Redesigning a nanobody against a Phytophthora protein

The target is an ARS-binding protein 1 N-terminal domain-containing protein from Phytophthora.

Target sequence: MGRWLTIENKRELIDKSAAEPGMTHSELARWSKRAFRLRKAPARNTVSDILKNASTIKKPEYGEGKRRKPLKERRLP

Starting nanobody, numbered sequentially along the chain: QVQLQESGGGLVQAGGSLRLSCTVSGRLDGYDTLGWFRQAAGKGREFVAAMTVGYGSAYHTDSVKGRFTISKDSAKNTMYLQMNSLKPEDTAVYYCAHAGYPPGNVDDSDYVNWGQGTQVTVSS

Predicted complex (target, then binder):
């Protein structure tokens, strides 16, 4: 049950931070534990890294390269 | 690249009002954050207010809450700080600043682009 932040969790975290600019990264970490039903709150630095990478994470194609791609698209038709 | 230019500073009596402007050039997306900081003579730079570009959500430090209001005019690519009920302790150089993501942390280390500053002096 060591649940880790999914891509969707990261996107929700980014949206939460943008909607509530007064929340610190530590507060966002505690919110994330409850919101995503994690066993432990993510580290403050994990939240900071996600936010620093917001424009990349929010792109629709984010994570496709880290998941299996069709061989036809990458190697052979 | 993002460039920032403040204007609207000046001398005002205590209890008075000023509106600062920050004209932004360059491209911003919805997760960019614009903020106001101030630095009094001999002191460190302190956070005043910030807003996210896409959400328009704002946060003000406690000492200015109820007196200062950050806002933007997207058509003019300009951010504002409306300062009411000014006090002598509001005397400072005011800077607009830009971060490429929501900082969540109000210190200046996450802001990467800065204006040159505009002086606000509040006489008692």
């Amino acid at each position: 049950m060591g649940r880790w932040l999914t891509i969707e969790n990261k996107r929700e975290l980014i949206d939460k931070s943008a909607a509530e600019p007064g929340m610190t990264h530590s507060e966002l970490a505690r919110w994330s534990k409850r919101a995503f039903r994690l066993r432990k709150a993510p580290a403050r630095n994990t939240v900071s890294d996600i936010l620093k990478n917001a424009s990349t994470i929010k792109k629709p194609e984010y994570g496709e390269g880290k998941r299996r791609k069709p061989l036809k698209e990458r190697r052979l038709p | 690249q993002v460039q920032l230019q403040e204007s609207g500073g000046g001398l005002v009596q205590a209890g008075g009002s000023l509106r600062l402007s920050c004209t932004v050039s360059g491209r911003l997306d919805g997760y960019d954050t614009l903020g106001w900081f101030r630095q009094a003579a001999g002191k460190g730079r302190e956070f005043v207010a910030a807003m996210t570009v896409g959400y328009g959500s704002a946060y003000h430090t406690d000492s200015v809450k109820g007196r200062f209001t950050i806002s933007k005019d997207s058509a003019k690519n300009t951010m504002y700080l409306q300062m009411n009920s000014l006090k002598p302790e509001d005397t400072a150089v005011y800077y607009c600043a830009h971060a490429g993501y929501p900082p969540g942390n109000v210190d200046d280390s996450d802001y990467v682009n800065w204006g040159q500053g505009t002086q606000v002096t509040v006489s008692s």

Every structure and outcome here is computed, and none has been checked by experiment.

1. The first mutant is Y101T. In the starting design, our initial template, binder Y101 in CDR3 rests against target L51 and K52. The edit is predicted to loosen the binder's grip greatly, and no reliable pose emerges. Threonine is probably too short to replace a ring lying across those long side chains.

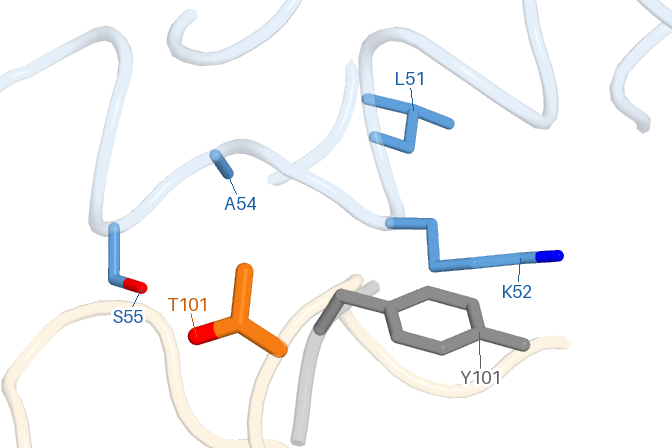
Y101T near target L51, K52, A54 and S55, with the old side chain in gray, the new one in orange and target residues in blue. Only one of the repeated predictions is pictured each time, with dashes for its possible hydrogen bonds; a bond that most other predictions lack is treated as absent in the text.

2. Next comes T52V+N105R+V106G. Binder T52 in CDR2 touches target A18 and hydrogen-bonds to its backbone, while N105 and V106 in CDR3 have no lasting contacts. Predicted binding is better than the template's, and this mutant takes its place. V52 still touches A18, without the hydrogen bond, and G106 stays clear of the target. R105 lies along target G22 and T24 and forms a salt bridge with E27. That charge pairing is a plausible source of the gain, though the edits are not tested separately.

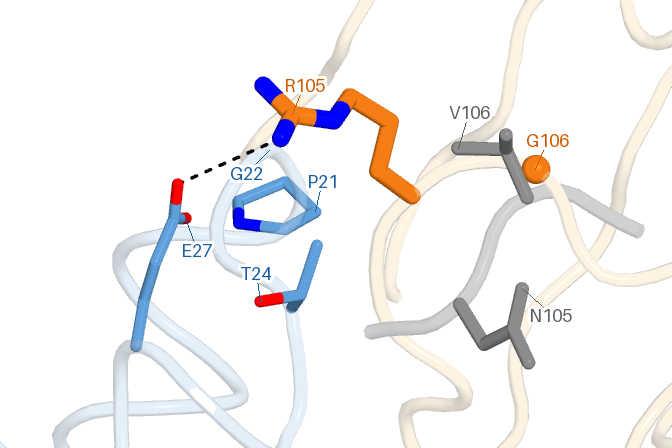
N105R and V106G with target P21, G22, T24 and E27.

3. V52W puts the largest side chain where the binder's valine meets target A18. The change badly hurts predicted binding, leaving no dependable pose, so V52 stays. There is probably too little room for tryptophan this close to the target helix.

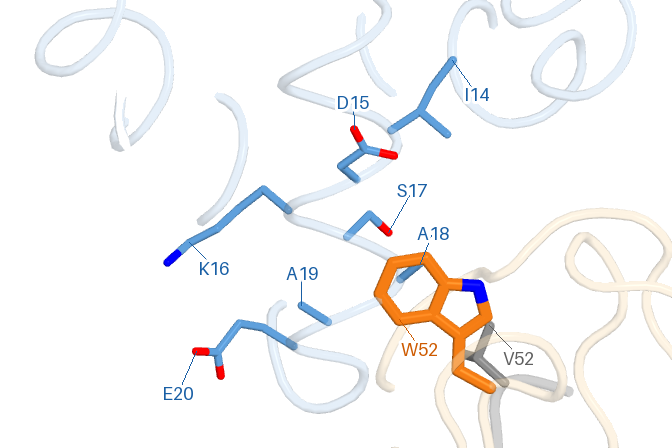
V52W, overlaid on the template's pose, beside target residues I14 through E20.

4. D29S edits a CDR1 aspartate that only grazes target S55. It is predicted to benefit binding and joins the template. Serine also just brushes S55, and a hydrogen bond to target H25 shifts from the backbone of binder P103 to that of G104. These small differences do not explain the gain.

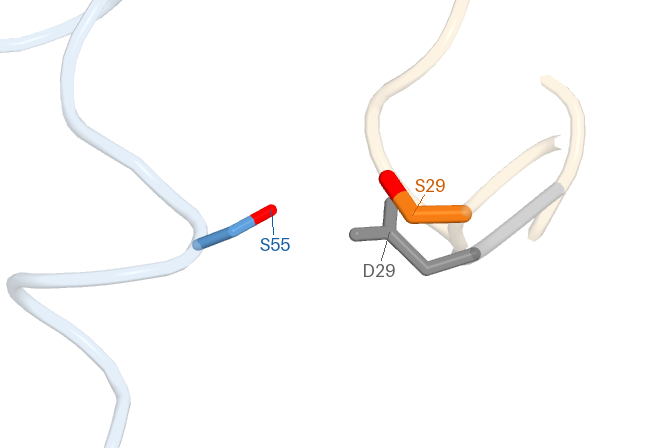
D29S next to target S55.

5. G30I+V52T+R105N combines a CDR1 edit with two reversions. Binder G30 has no stable contact, and V52 touches target A18. R105 now hydrogen-bonds to the target backbone at G22 and M23, besides lying on G22 and T24 and pairing with E27. The modelled grip becomes much looser, and the template stands. I30 finds no partner, while T52 regains its hydrogen bond to A18 and reaches P21. N105 touches only T24. Losing the arginine's network is a likely cost, although replacing a flexible glycine could also strain CDR1.

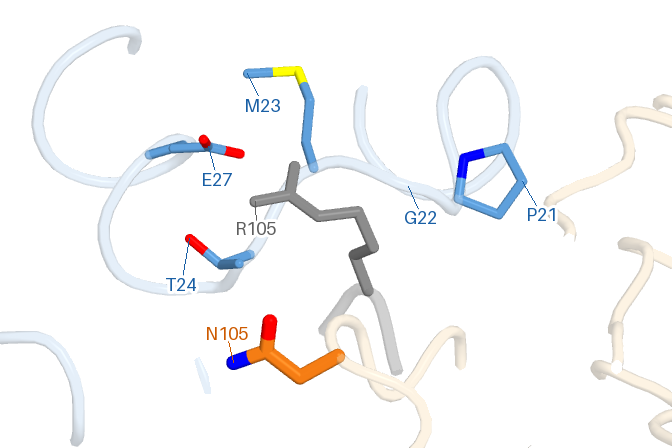
R105N with the target stretch P21 to T24 and E27.

6. In V52L+P102A+D110Y, the binder's V52 starts out against target A18. P102 in CDR3 sits on S17 and A18, with its backbone bonded to H25, and D110 skims H25. Computed binding is far worse than the template's, so the edits are dropped. L52 still meets A18, and Y110 leans on H25 and hydrogen-bonds to target R44. But A102 keeps only its backbone bond, and binder Y55 and S57 both lose touch with target A19. New contacts at the edge apparently cannot make up for poorer packing along the helix.

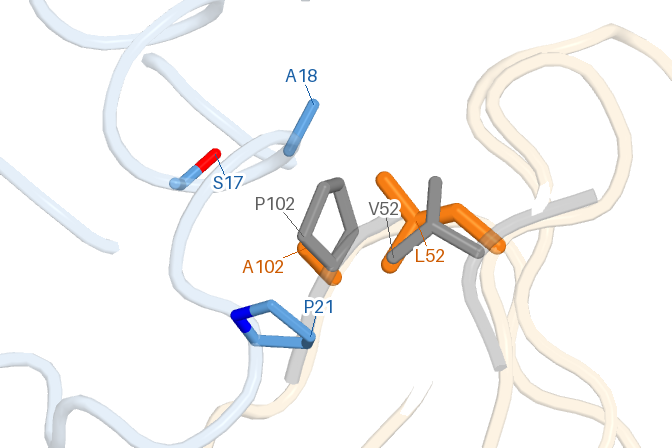
P102A and V52L near target S17, A18 and P21.

7. Y101F+P102A trims neighboring CDR3 residues: the tyrosine on target L51 and K52, and the proline on S17 and A18. The pair sharply hurts predicted binding and is not kept. F101 preserves the tyrosine's contacts, whereas A102 reaches S17 but not A18. Backbone bonds from binder G104 to target H25 and from R105 to M23 also vanish. Alanine at 102 is shared with the previous mutant, which suggests it fills the site poorly, but the missing hydroxyl at 101 may matter too.

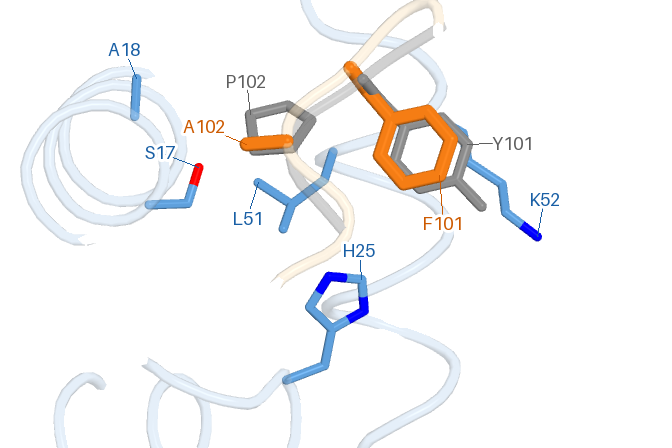
P102A and Y101F with target S17, A18, H25, L51 and K52.

8. The next mutant is Y55V+P102M. Binder Y55 in CDR2 hydrogen-bonds to target D15 and covers A18 and A19, while P102 sits on S17 and A18. The pair is predicted to benefit binding and is carried forward. V55 touches only A18. M102 keeps the proline's contacts, including the backbone bond to H25, and extends to target I14. Elsewhere, binder S29 gains a hydrogen bond to target S55, Y31 shifts from A18 to S55, and Y101 trades L51 for H25. A flexible, nonpolar methionine plausibly fills the space beside I14 better, though valine may share the credit.

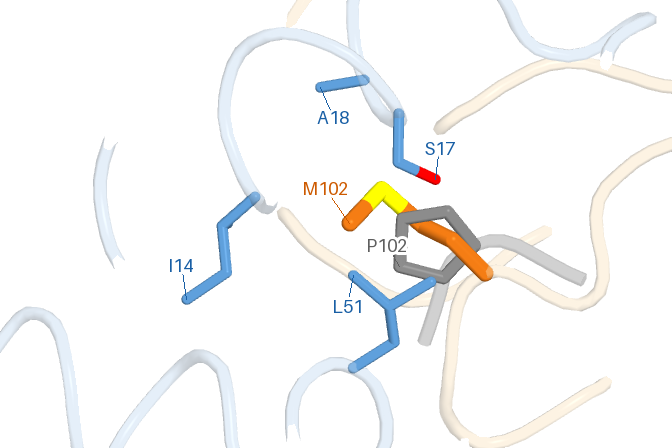
P102M among target I14, S17, A18 and L51.

9. Y31F+S57G removes a hydroxyl from each of two loops. Binder Y31 in CDR1 lies against target I14, A54, S55 and K58. S57 in CDR2 touches A19 and P21 and hydrogen-bonds to the backbone of A18. The predicted grip loosens, and the template is unchanged. F31 keeps all the ring's contacts, but G57 loses the hydrogen bond and hardly reaches the target. That points to the serine as the likelier loss, without proving it.

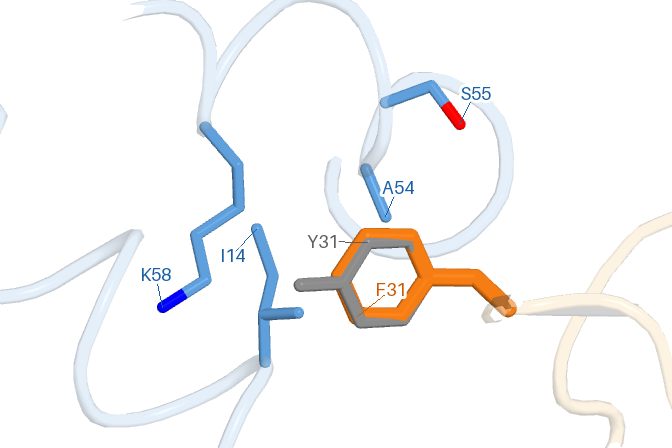
Y31F with target I14, A54, S55 and K58.

10. V55M+Y59K+G104Y follows. Binder V55 touches target A18, Y59 in CDR2 lies over P21 and G22, and G104 in CDR3 passes lightly by P21, M23 and H25. Predicted binding falls far below the template's, with no trustworthy pose, and the edits are discarded. Tyrosine may not fit where glycine runs so near the target, and lysine gives up a ring well suited to lying on proline.

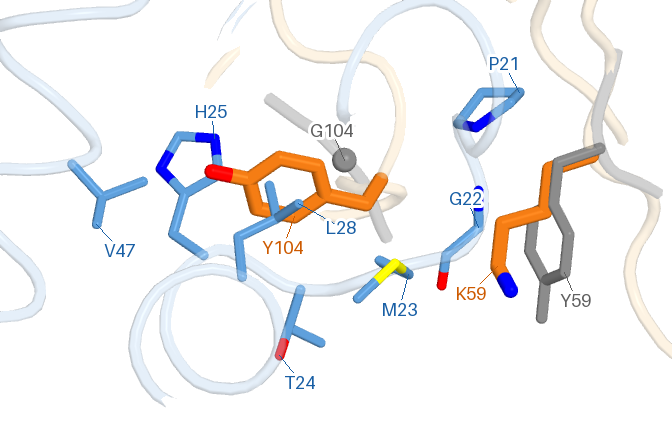
G104Y and Y59K, overlaid on the template's pose, near target P21 to H25, L28 and V47.

11. Y101Q revisits the binder tyrosine, which now contacts target H25 and K52. The change hurts predicted binding, so tyrosine stays. Q101 still reaches K52 but loses H25. As with threonine, the likely problem is the lack of a broad aromatic face.

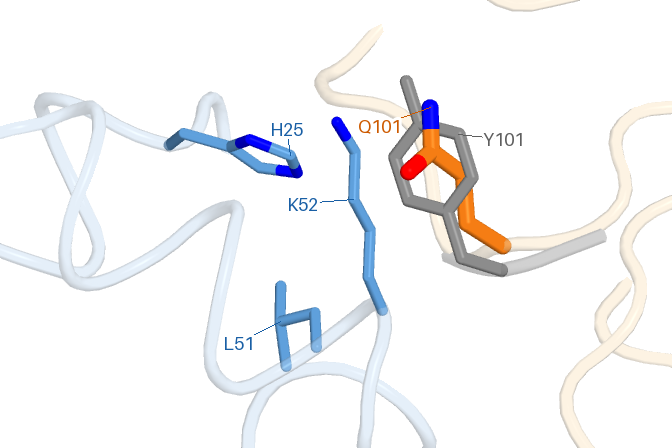
Y101Q with target H25, L51 and K52.

12. M102H replaces the binder methionine that spans target I14, S17 and A18. It is predicted to be highly detrimental and is set aside. H102 touches S17 and P21 and hydrogen-bonds to the backbone of both, but leaves I14 and A18. Binder S29, P103 and R105 also lose hydrogen bonds, to target S55, H25 and P21 respectively. The site seems to value nonpolar packing above new polar contacts, which fits the results with alanine, proline and methionine.

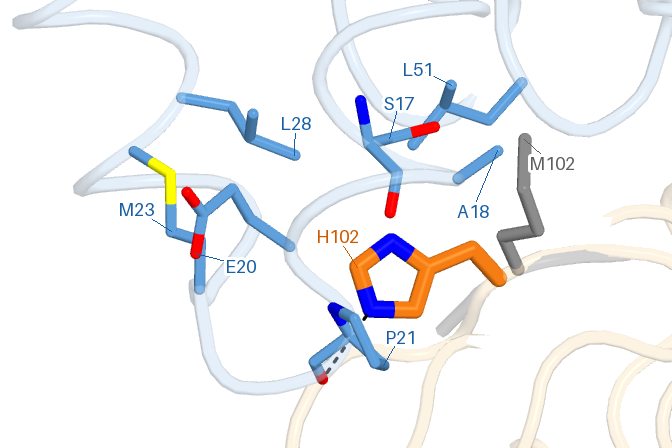
M102H near target S17, A18, E20, P21, M23, L28 and L51.

13. Y31T+G104P changes the binder ring on target I14, A54, S55 and K58, and the glycine skirting P21, M23 and H25. The computed grip weakens drastically, no convincing pose is found, and the template remains. Threonine probably cannot cover the ring's patch, and proline may force CDR3 out of shape. Either could be enough.

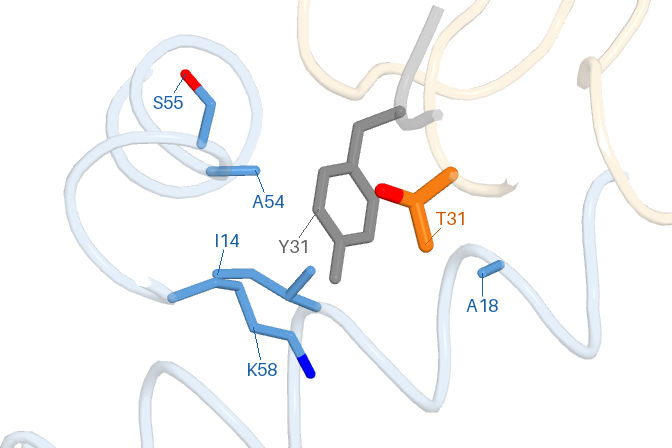
Y31T with target I14, A18, A54, S55 and K58.

14. Y31Q+V52L+R105Y edits all three binder loops. Y31 covers the same patch around target I14, V52 meets A18, and R105 runs along P21 to T24 and pairs with E27. Modelled binding is much worse than the template's, again without a reliable pose, and nothing is kept. Removing both the ring at 31 and the charge at 105 probably weakens the two ends of the interface at once.

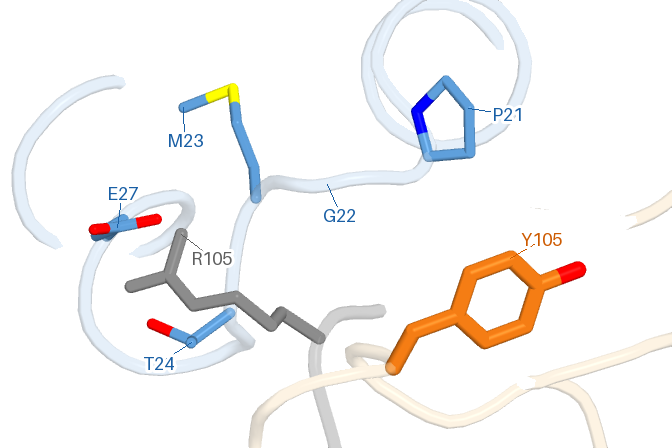
R105Y with target P21 to T24 and E27.

15. In M102P+P103A+R105N, all the edits fall in CDR3. Binder M102 spans target I14, S17 and A18, the backbone of P103 bonds to H25, and R105 holds the target loop and E27. The combination severely hurts predicted binding and is dropped. P102 touches only S17, and neither it nor A103 bonds to H25. N105 keeps hydrogen bonds to P21 and G22 but loses M23, T24 and the salt bridge. The damage is probably spread along the loop.

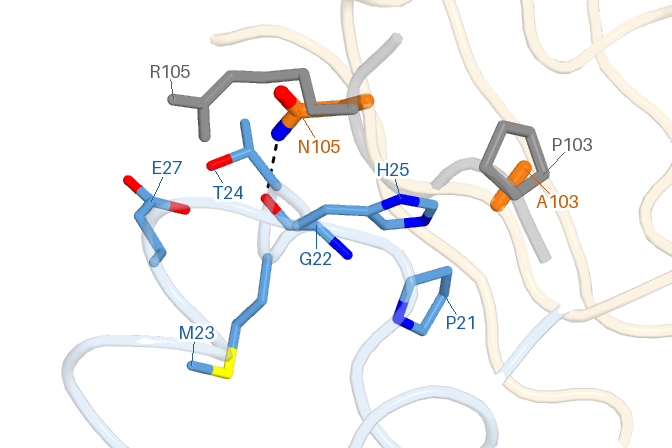
R105N and P103A with target P21 to H25 and E27.

16. V55Y+P103A+R105N changes the binder valine on target A18, along with the proline bonded to H25 and the arginine paired with E27. It is predicted to be strongly detrimental, so the template holds. Y55 touches only A18, without recovering its old bond to target D15. A103 barely reaches H25, and N105 again misses E27. Since M102 is still present, the result suggests that methionine cannot make up for weaker contacts at 103 and 105.

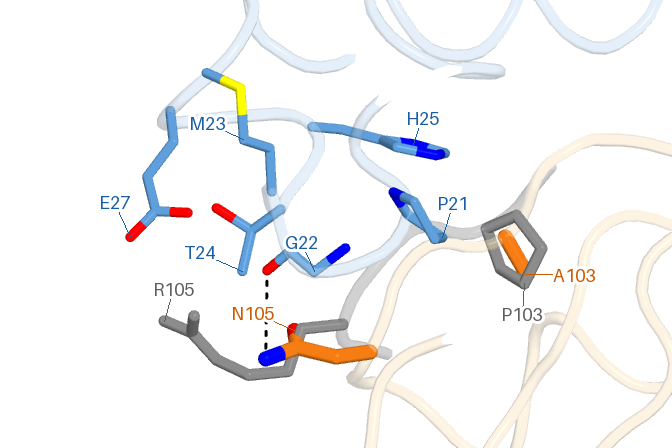
R105N and P103A beside the target stretch P21 to H25 and E27.

The best design overall is mutant 8, which carries D29S+T52V+Y55V+P102M+N105R+V106G. It is predicted to bind far better than the starting nanobody, and its interface is modelled with confidence.

Final sequence: QVQLQESGGGLVQAGGSLRLSCTVSGRLSGYDTLGWFRQAAGKGREFVAAMVVGVGSAYHTDSVKGRFTISKDSAKNTMYLQMNSLKPEDTAVYYCAHAGYMPGRGDDSDYVNWGQGTQVTVSS

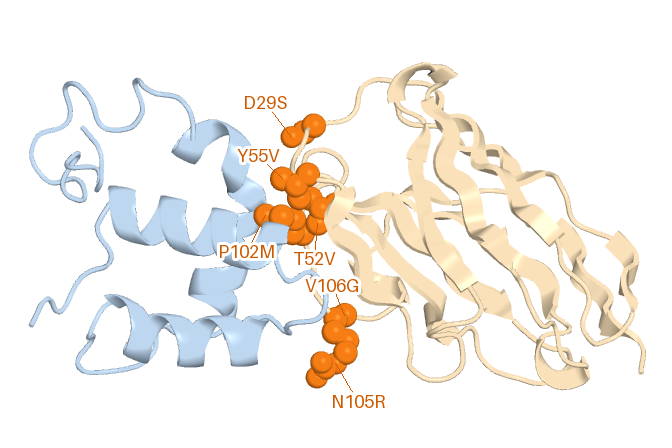
The final complex, with the target in pale blue, the binder in pale orange and side chains that differ from the start as orange spheres.

What does this target want from a binder? In CDR3, the predictions favor tyrosine at 101 against target H25 and K52, and a long, nonpolar side chain at 102 across I14, S17 and A18. They also favor arginine at 105, following the target's P21 to T24 loop and pairing with E27. P103 and G104 seem to hold the binder backbone close to H25, although neither is tested alone.

In CDR1, the favored arrangement is an aromatic ring at 31 over target I14, A54 and K58, with serine rather than aspartate at 29 near S55. In CDR2, it is compact valines at 52 and 55 around target A18, serine at 57 bonded to the target backbone, and tyrosine at 59 over P21. Much of this rests on combined edits.

The single edits argue most directly against tryptophan at 52, threonine or glutamine at 101, and histidine at 102. The combinations also caution against alanine at 102, losing the ring at 31 or the charge at 105, and crowding or stiffening position 104.